# Antibody Fv designs against an archaeal TrmB N-terminal domain-containing protein

Target, an archaeal transcription regulator TrmB N-terminal domain-containing protein: MLEAKSIICAHDHSIDFVMQCLLGIREMESDLYFALLEKPGTPNELSDRIEKSRSLIQRALQNLVAFGLAYRKPVRRARGRAYEYAAVSKDDAKKIMRKALKKWTDNIEKAIEEW

Starting Fv, with heavy (HC) and light (LC) chains each numbered sequentially: VH: QVQLQESGPGLVAPSQSLSITCTVSGFSMEDYFINWVRQPPGKGLEWLGMILWEEDADYNSALKSRLSISKDNSKSQVFLKMNSLHTDDTARYYCARDLESYLDYWGQGTTVTVSS VL: DIVLTQSPASLSASVGETVTITCRASGNIDGDLAWYQQKQGKSPQLLVYYADILYDGVPSRFSGSGSGTQYSLKINSLQPDDFGSYYCQHDDEGLTFGGGTKLEIK

Here is the predicted structure of the unmutated complex.
């Protein structure tokens, strides 16, 4: 799967596809990142906006936060408690992607060198 | 080191009011909701309410007329007040930190006995 | 309003056994369910959230599963320290807890 993703990354130059391959995230997660970059939202608001179940949105948001691509803050909404998510800037996302690329290439180069 | 600690009166007479203070450390109350939960002796857990910002709280609808939750971010404290106490309000009272509807850190709890 | 029904109310098991505790919701909760452990005389502690996500620091012998109205907490290779009560929890405009399951070690 990872090797296939690496080949796929070289095949498609769109930033969303490159992000998916490089970070190992799914299409929904990259789509969610760009939706958040355009407008922050709570999981309920994003579920309506993306037209996906709240559980899928919740899992994708957790992954984005874990990768450092999104952050959250508490907000007031009609249902009471909620967290509003926002995307990190494009520049910060680029830094994360470049770090991942460097780590992968460094590990691969080391393995080749030590053969 | 996230910590929450409740401090309350211990023994209270029926019809009087209960006041409990939750003191937090290791995190900012601007970043997390704080919930109150109680547990009568030998029984299960009952949610009382939660607070978002100073003087902006949600309550268990069955208890709402008797509850008031407030906080002071500068003191890192959350306050629970319950009026018109009954013996059924005897319980261990907890405050707990909330993220996305789950309670990841709890205080030790404080026992309040409403005698009669 | 959603009601959570836990079963069994209590159970006894030996160290090393595998046990499963269930939580049934009165309506579809779409995986929005947490599990807590409460040892005797202690505060509850989060084990699992969103039905199957293990909280950081919880041993991997704990696992959650389920969908719709039926959910389970499984404890593999039971340890002496696992004795206590277990609660499921859902949020429907306020937190709702199950009645609890008491786990006793033989």
């Amino acid at each position: 799967m990872l090797e296939a993703k690496s080949i796929i990354c070289a095949h498609d130059h769109s930033i969303d596809f490159v992000m998916q391959c490089l970070l190992g995230i799914r299409e929904m997660e990259s789509d969610l990142y760009f939706a958040l970059l355009e407008k922050p939202g709570t999981p309920n608001e994003l579920s309506d906006r993306i037209e996906k179940s709240r559980s899928l949105i919740q899992r994708a948001l957790q992954n984005l936060v874990a990768f450092g691509l999104a952050y959250r803050k508490p907000v007031r909404r009609a249902r009471g408690r909620a967290y509003e998510y926002a995307a990190v800037s494009k520049d910060d996302a680029k830094k994360i992607m470049r770090k991942a690329l460097k780590k992968w290439t460094d590990n691969i180069e080391k393995a080749i060198e030590e053969w | 080191q996230v910590q929450l600690q409740e401090s309350g009166p211990g023994l209270v007479a029926p019809s009087q009011s209960l006041s409990i203070t939750c003191t937090v450390s290791g995190f900012s109350m601007e970043d997390y909701f704080i919930n109150w939960v109680r547990q009568p002796p030998g029984k299960g857990l009952e949610w009382l309410g939660m607070i978002l910002w100073e003087e902006d709280a949600d309550y268990n609808s069955a208890l709402k007329s008797r509850l008031s939750i407030s906080k002071d971010n500068s003191k890192s404290q959350v306050f629970l007040k319950m009026n018109s106490l009954h013996t059924d309000d005897t319980a261990r009272y907890y405050c707990a930190r909330d993220l996305e509807s789950y309670l990841d850190y709890w205080g030790q709890g404080t026992t309040v006995t409403v005698s009669s | 309003d959603i009601v959570l029904t836990q079963s069994p109310a209590s159970l006894s098991a030996s160290v090393g056994e595998t046990v499963t505790i269930t939580c049934r919701a009165s309506g579809n909760i779409d995986g929005d369910l947490a599990w807590y452990q409460q040892k005797q005389g202690k505060s509850p502690q989060l084990l699992v959230y969103y039905a199957d996500i293990l909280y950081d620091g919880v041993p991997s012998r704990f696992s959650g599963s389920g969908s719709g109205t039926q959910y389970s907490l499984k404890i593999n290779s039971l340890q002496p320290d696992d004795f206590g009560s277990y609660y499921c929890q859902h949020d429907d405009e306020g937190l709702t807890f199950g009645g609890g399951t008491k786990l006793e070690i033989k």

All structures and binding effects described here are computed, not observed.

## Loop contacts across the interface

The first design combines HC L99N with LC Y50W, E93P and G94Y, and the predicted verdict is stabilizing for binding. LC W50 keeps the tyrosine's contact with target Q58, adds a hydrogen bond to it and reaches Q62, suggesting that the larger ring covers this helix better. HC N99 trades nonpolar contact with target R72 and Y83 for a hydrogen bond to R72. LC P93 stays against target R79, while LC Y94 has no stable partner. No edit can be credited alone, and all four carry forward as the current lead.

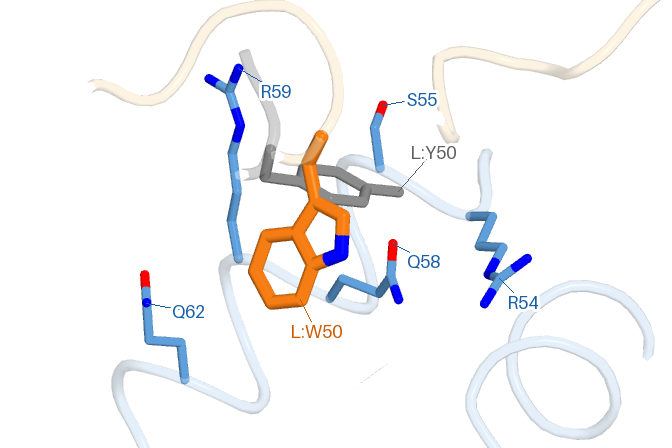
LC Y50W beside target R54, S55, Q58, R59 and Q62, with the old side chain gray, the new one orange and target residues blue. Dashes in these pictures mark polar contacts in a single prediction; a bond that most other predictions lack is treated as absent in the text.

If HC E30D and D58N are tested with LC Y49L and D92Y, the design should come out far behind the current lead. No reliable complex is predicted, so only the old contacts offer clues. The edits remove acids paired with target R76 (HC D58) and R79 (LC D92), along with the LC Y49 hydroxyl, at a position that hydrogen-bonds to target Q62. Losing these polar partners together may be too costly.

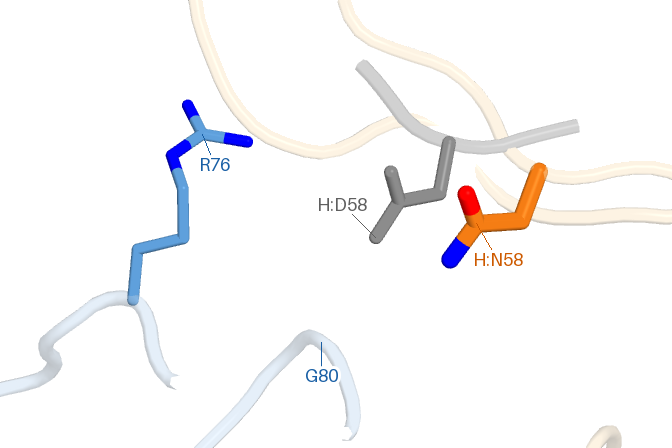
HC D58N with target R76 and G80.

What LC D91Q does to predicted binding is leave it about as is. The aspartate's salt bridge to target R81 disappears, and glutamine finds no lasting contact. HC D98 also pairs with R81, which may make this acid dispensable. The current lead keeps LC D91.

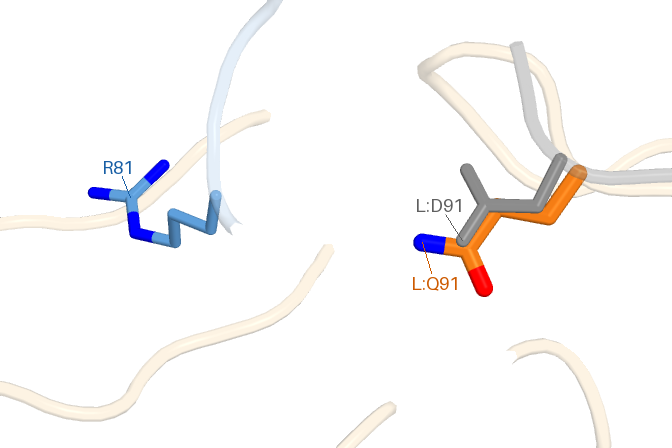
LC D91Q with target R81.

## The target strands

For HC W53P, the computed verdict is stabilizing. The CDR-H2 tryptophan lies against target P74, V75 and R76, whereas proline contacts only P74 and V75. A smaller footprint does not itself explain the gain, but the compact ring may suit this nonpolar patch or stiffen the loop. This design becomes the current lead.

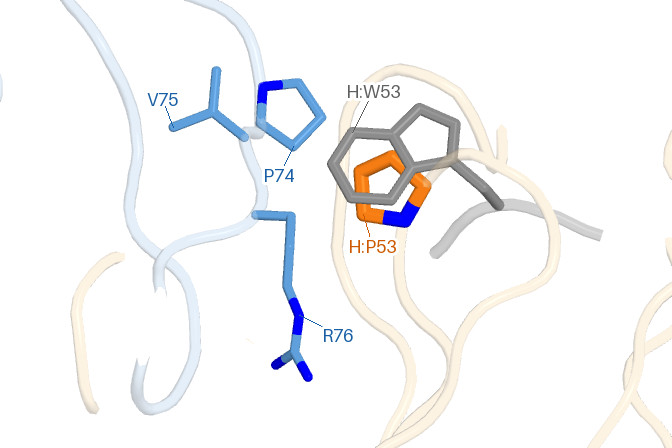
HC W53P with target P74, V75 and R76.

A design with HC D98S, HC N99D and LC L95F is expected to fall far behind the current lead. HC S98 keeps the backbone hydrogen bond to target Y83 but loses the salt bridge to R81. HC D99 gains a salt bridge to target R72, and LC F95 presses more closely on R81. However, backbone hydrogen bonds from HC F33 to target Y83 and from LC P93 to target R81 vanish. The new contacts apparently cannot offset a disturbed grip on the strand.

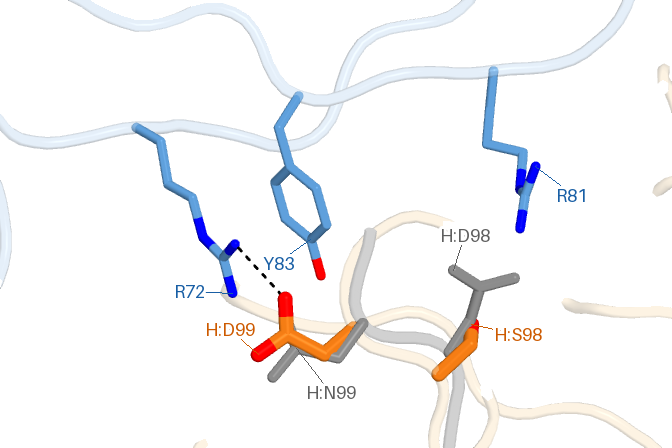
HC D98S and N99D with target R72, R81 and Y83.

## CDR-L2 and CDR-L3

Together, LC W50Y, I53N, Y94D and L95I weaken predicted binding. LC Y50 contacts target R54 and Q58, giving up the tryptophan's reach to R59 and Q62. LC N53 replaces nonpolar contact on target R59 with hydrogen bonds to S55 and R59, and LC D94 loses the tyrosine's contact with target G80. LC I95 grazes target R81 as leucine does. The HC D98 salt bridge to R81 also breaks, although HC D58 forms one, so the cost could arise at several sites.

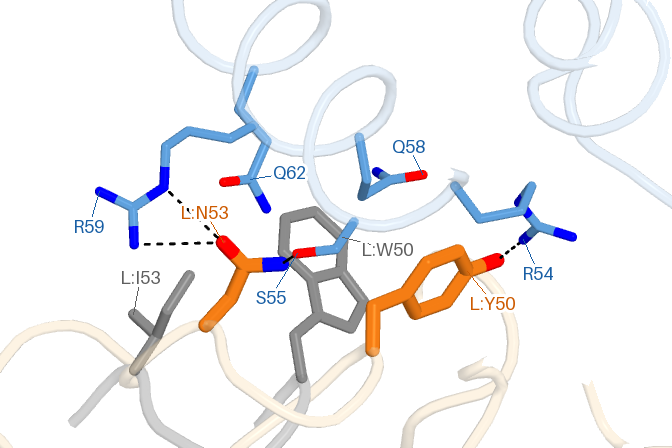
LC W50Y and I53N with target R54, S55, Q58, R59 and Q62.

With LC W50Y, I53N and P93E, the computed verdict is strongly destabilizing. LC Y50 again shifts toward target R54, and LC N53 bonds only to target S55, so neither holds R59. LC E93 gains a salt bridge to target R79 but loses proline's backbone hydrogen bond to R81. Contacts from HC L52 to target R76 and HC P53 to target V75 also go, suggesting a shift across the interface.

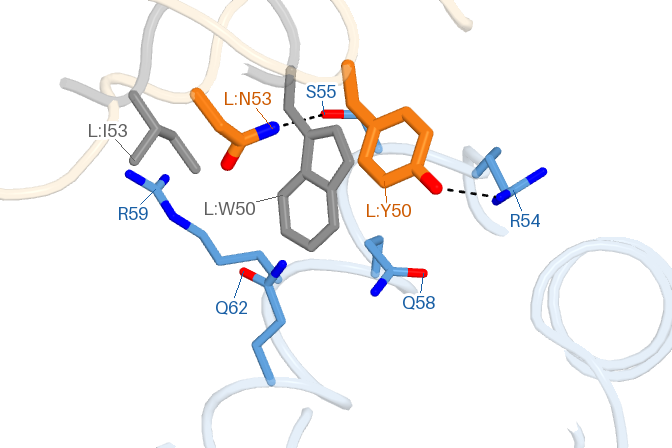
LC W50Y and I53N beside target R54, S55, Q58, R59 and Q62.

If LC P93W is tested alone, it should rank behind the current lead in predicted binding. Tryptophan covers target R79 and G80, but the backbone hydrogen bond to R81 is lost, as with glutamate. Proline probably helps by shaping CDR-L3 for that bond, a role that extra bulk does not replace.

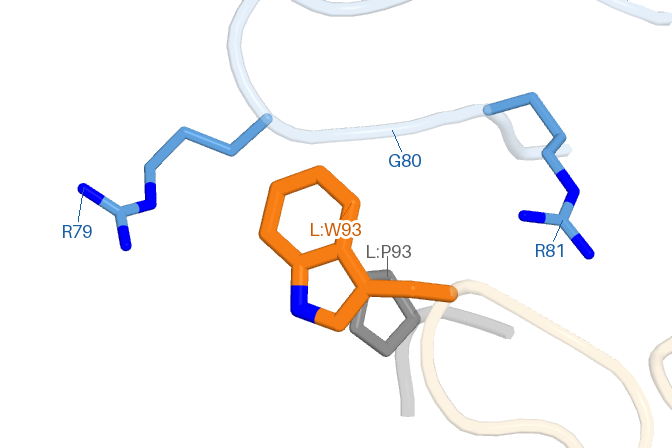
LC P93W with target R79, G80 and R81.

## CDR-H1 and the surrounding loops

Combining HC F33Y and L52S with LC I53V and P93R sharply weakens predicted binding, and the complex cannot be modelled with confidence. In the current lead, HC F33 nestles among target P74, R81, A82 and Y83, where an added hydroxyl may not fit. HC L52 supplies nonpolar contact to target R76 and R81 that serine could hardly match. LC V53 shortens a side chain resting on target R59, and LC R93 would bring positive charge near target R79. Any of these could contribute.

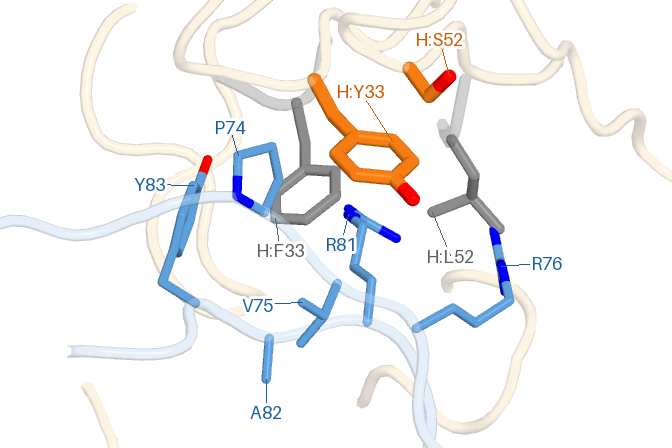
HC F33Y and L52S with target P74, V75, R76, R81, A82 and Y83.

For HC F33Y and P53A with LC D52R and Y94F, the predicted verdict is strongly destabilizing, again without a trustworthy structure. LC D52R turns the salt-bridge partner of target R59 into a like charge. HC P53A removes the ring lying on target P74 and V75, while LC Y94F drops a hydroxyl from the residue touching target G80. The recurrence of HC F33Y casts suspicion on it without isolating it.

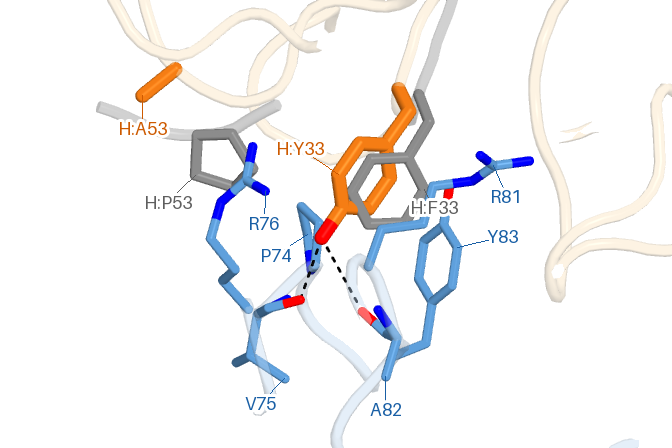
HC F33Y and P53A with target P74, V75, R76, R81, A82 and Y83.

A design carrying HC Y102N and LC D32R, Y49K and D91E is expected to trail the current lead. LC R32 replaces a salt bridge to target R54 with a close approach of positive charges, a plausible penalty. LC K49 loses the tyrosine's hydrogen bond to target Q62, and HC N102 loses a faint contact with the same residue. LC E91 preserves the salt bridge to target R81, making it a less likely cause.

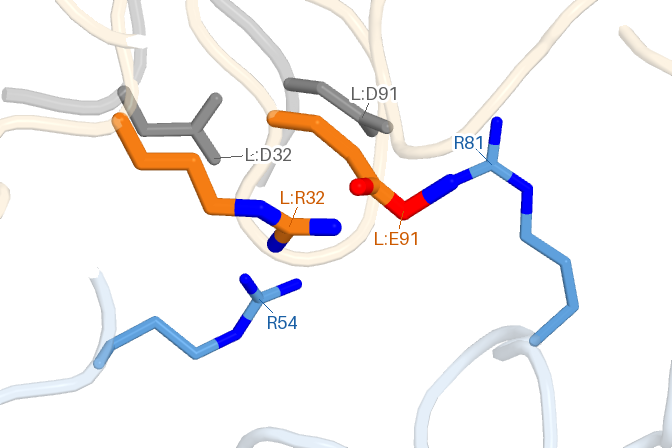
LC D32R and D91E with target R54 and R81.

HC Y32R, F33L and D56N, together with LC L95I, greatly weaken predicted binding and leave the placement of the Fv uncertain. HC L33 lacks the aromatic ring that sits between target P74 and Y83, and HC N56 lacks the charge that pairs with target R76. HC R32 adds a cation near target R72, while LC position 95 has only marginal contact with R81 to lose. Their separate effects are unresolved.

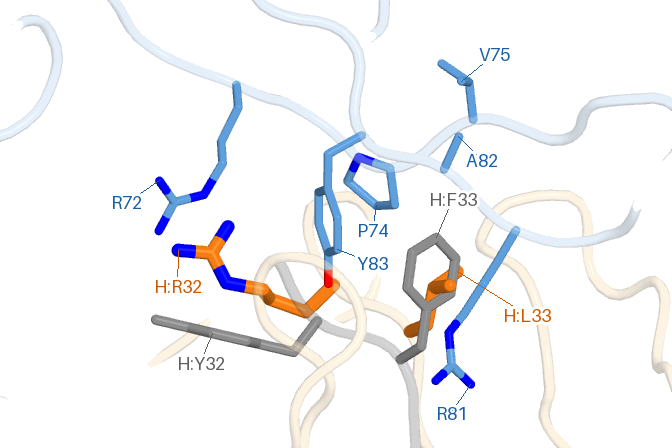
HC F33L and Y32R with target R72, P74, V75, R81, A82 and Y83.

## The target helix and its neighbors

For LC I53E, the computed verdict is roughly neutral. Nonpolar contact with target R59 gives way to a salt bridge. Arginine offers both an aliphatic stem and a charged tip, so the exchange may be about even. The current lead is unchanged.

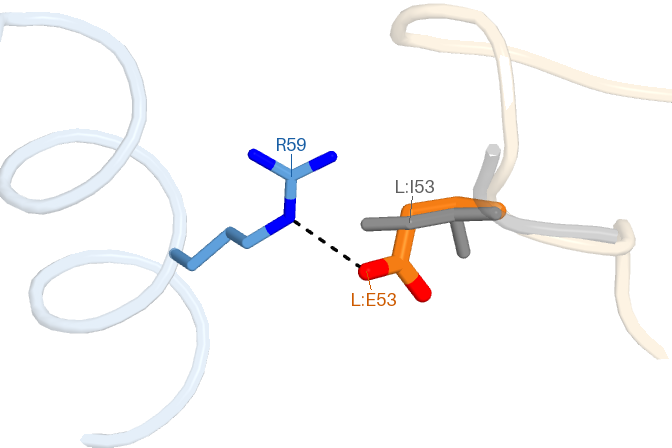
LC I53E with target R59.

If LC I53E is joined by LC G31D and L95I, the design should come out ahead of the current lead in predicted binding. Where glycine has no regular contact, LC D31 rests on target S55 and pairs with R59, as LC E53 also does. Neighboring LC I29 and D30 gain hydrogen bonds with target R54, although LC D32 loses its salt bridge there. LC I95 remains peripheral to target R81. Since I53E alone is neutral, closer CDR-L1 engagement is a plausible explanation, but G31D is not isolated. All three edits enter the current lead.

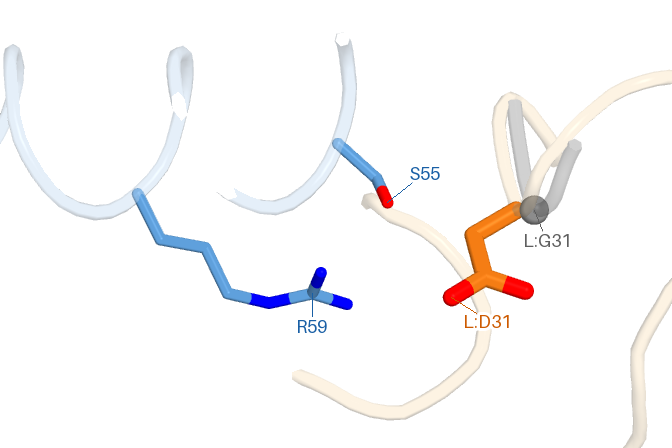
LC G31D with target S55 and R59.

What HC Y102R does to modelled binding is leave it essentially unchanged. Arginine turns a glancing contact with target Q62 into a hydrogen bond. The cost of ordering a flexible side chain at the interface edge may cancel the benefit, and the edit is not kept.

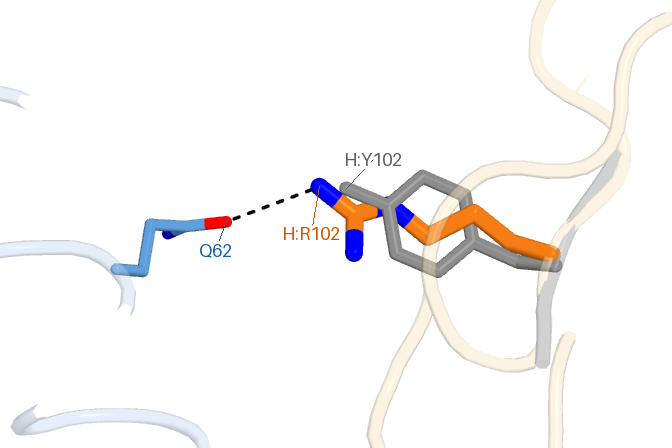
HC Y102R with target Q62.

For HC D31N and E100D with LC E53N, the predicted verdict is destabilizing. HC N31 brushes target P74 and Y83 as before. The shorter HC D100 keeps its contact with target Y83 and hydrogen bond to Y85, but exchanges the bond to Q58 for a salt bridge to R54. LC D30 loses its own salt bridge to R54, and LC N53 offers target R59 only a neutral hydrogen bond. Weaker light-chain charge pairing may explain the decline.

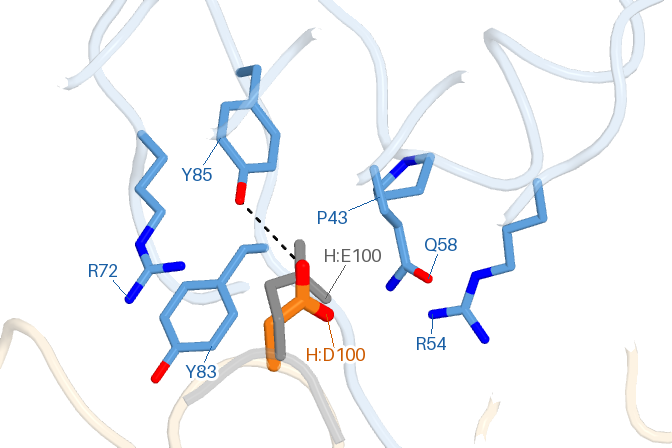
HC E100D with target P43, R54, Q58, R72, Y83 and Y85.

Tested alone, LC W50Y is expected to land far behind the current lead. Tyrosine retains contact with target Q58 and the backbone hydrogen bond involving R59, but no longer lies against R59 or Q62. LC D30 also loses its salt bridge to target R54. This isolated edit suggests that the broad indole ring seats the light chain on the helix, consistent with both earlier designs containing W50Y.

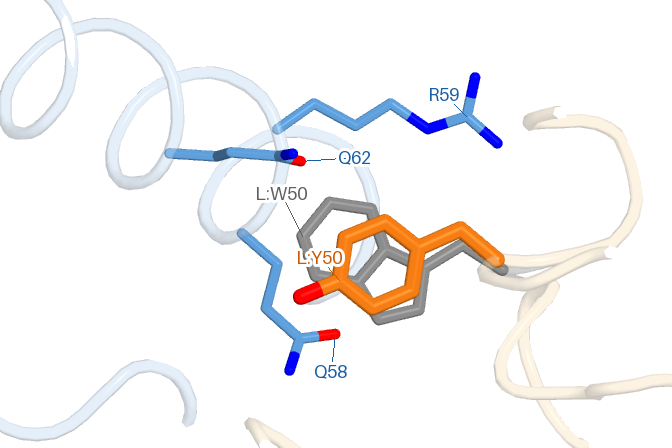
LC W50Y with target Q58, R59 and Q62.

## The complete interface

The best design carries HC W53P and L99N with LC G31D, Y50W, I53E, E93P, G94Y and L95I. Its predicted binding is far better than that of the starting Fv, and its interface is modelled with confidence.

Final sequence: VH: QVQLQESGPGLVAPSQSLSITCTVSGFSMEDYFINWVRQPPGKGLEWLGMILPEEDADYNSALKSRLSISKDNSKSQVFLKMNSLHTDDTARYYCARDNESYLDYWGQGTTVTVSS VL: DIVLTQSPASLSASVGETVTITCRASGNIDDDLAWYQQKQGKSPQLLVYWADELYDGVPSRFSGSGSGTQYSLKINSLQPDDFGSYYCQHDDPYITFGGGTKLEIK

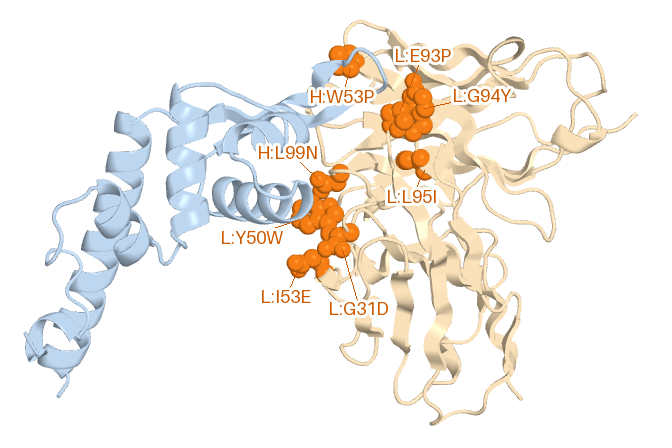
The final complex, with the target pale blue, the Fv pale orange and side chains that differ from the start as orange spheres.

The predictions favor an acidic binder surface facing the target's arginines: LC D30 at R54, LC D31, D52 and E53 at R59, HC D56 and D58 at R76, and HC D98 at R81. Individual salt bridges can matter little, as LC positions 53 and 91 show. Polar side chains complete this surface, with HC N99 bonding to target R72, HC E100 to Q58 and Y85, and LC Y49 to Q62.

The clearest predicted preferences concern shape: tryptophan at LC 50 across target Q58, R59 and Q62, proline at HC 53 against P74 and V75, and proline at LC 93 beside R79 and R81. Phenylalanine at HC 33 also appears worth keeping, although it is only ever replaced alongside other edits. The predictions argue against a smaller ring at LC 50, positive charges near target R54 or R59, and edits that sacrifice the backbone hydrogen bonds with target R81 and Y83.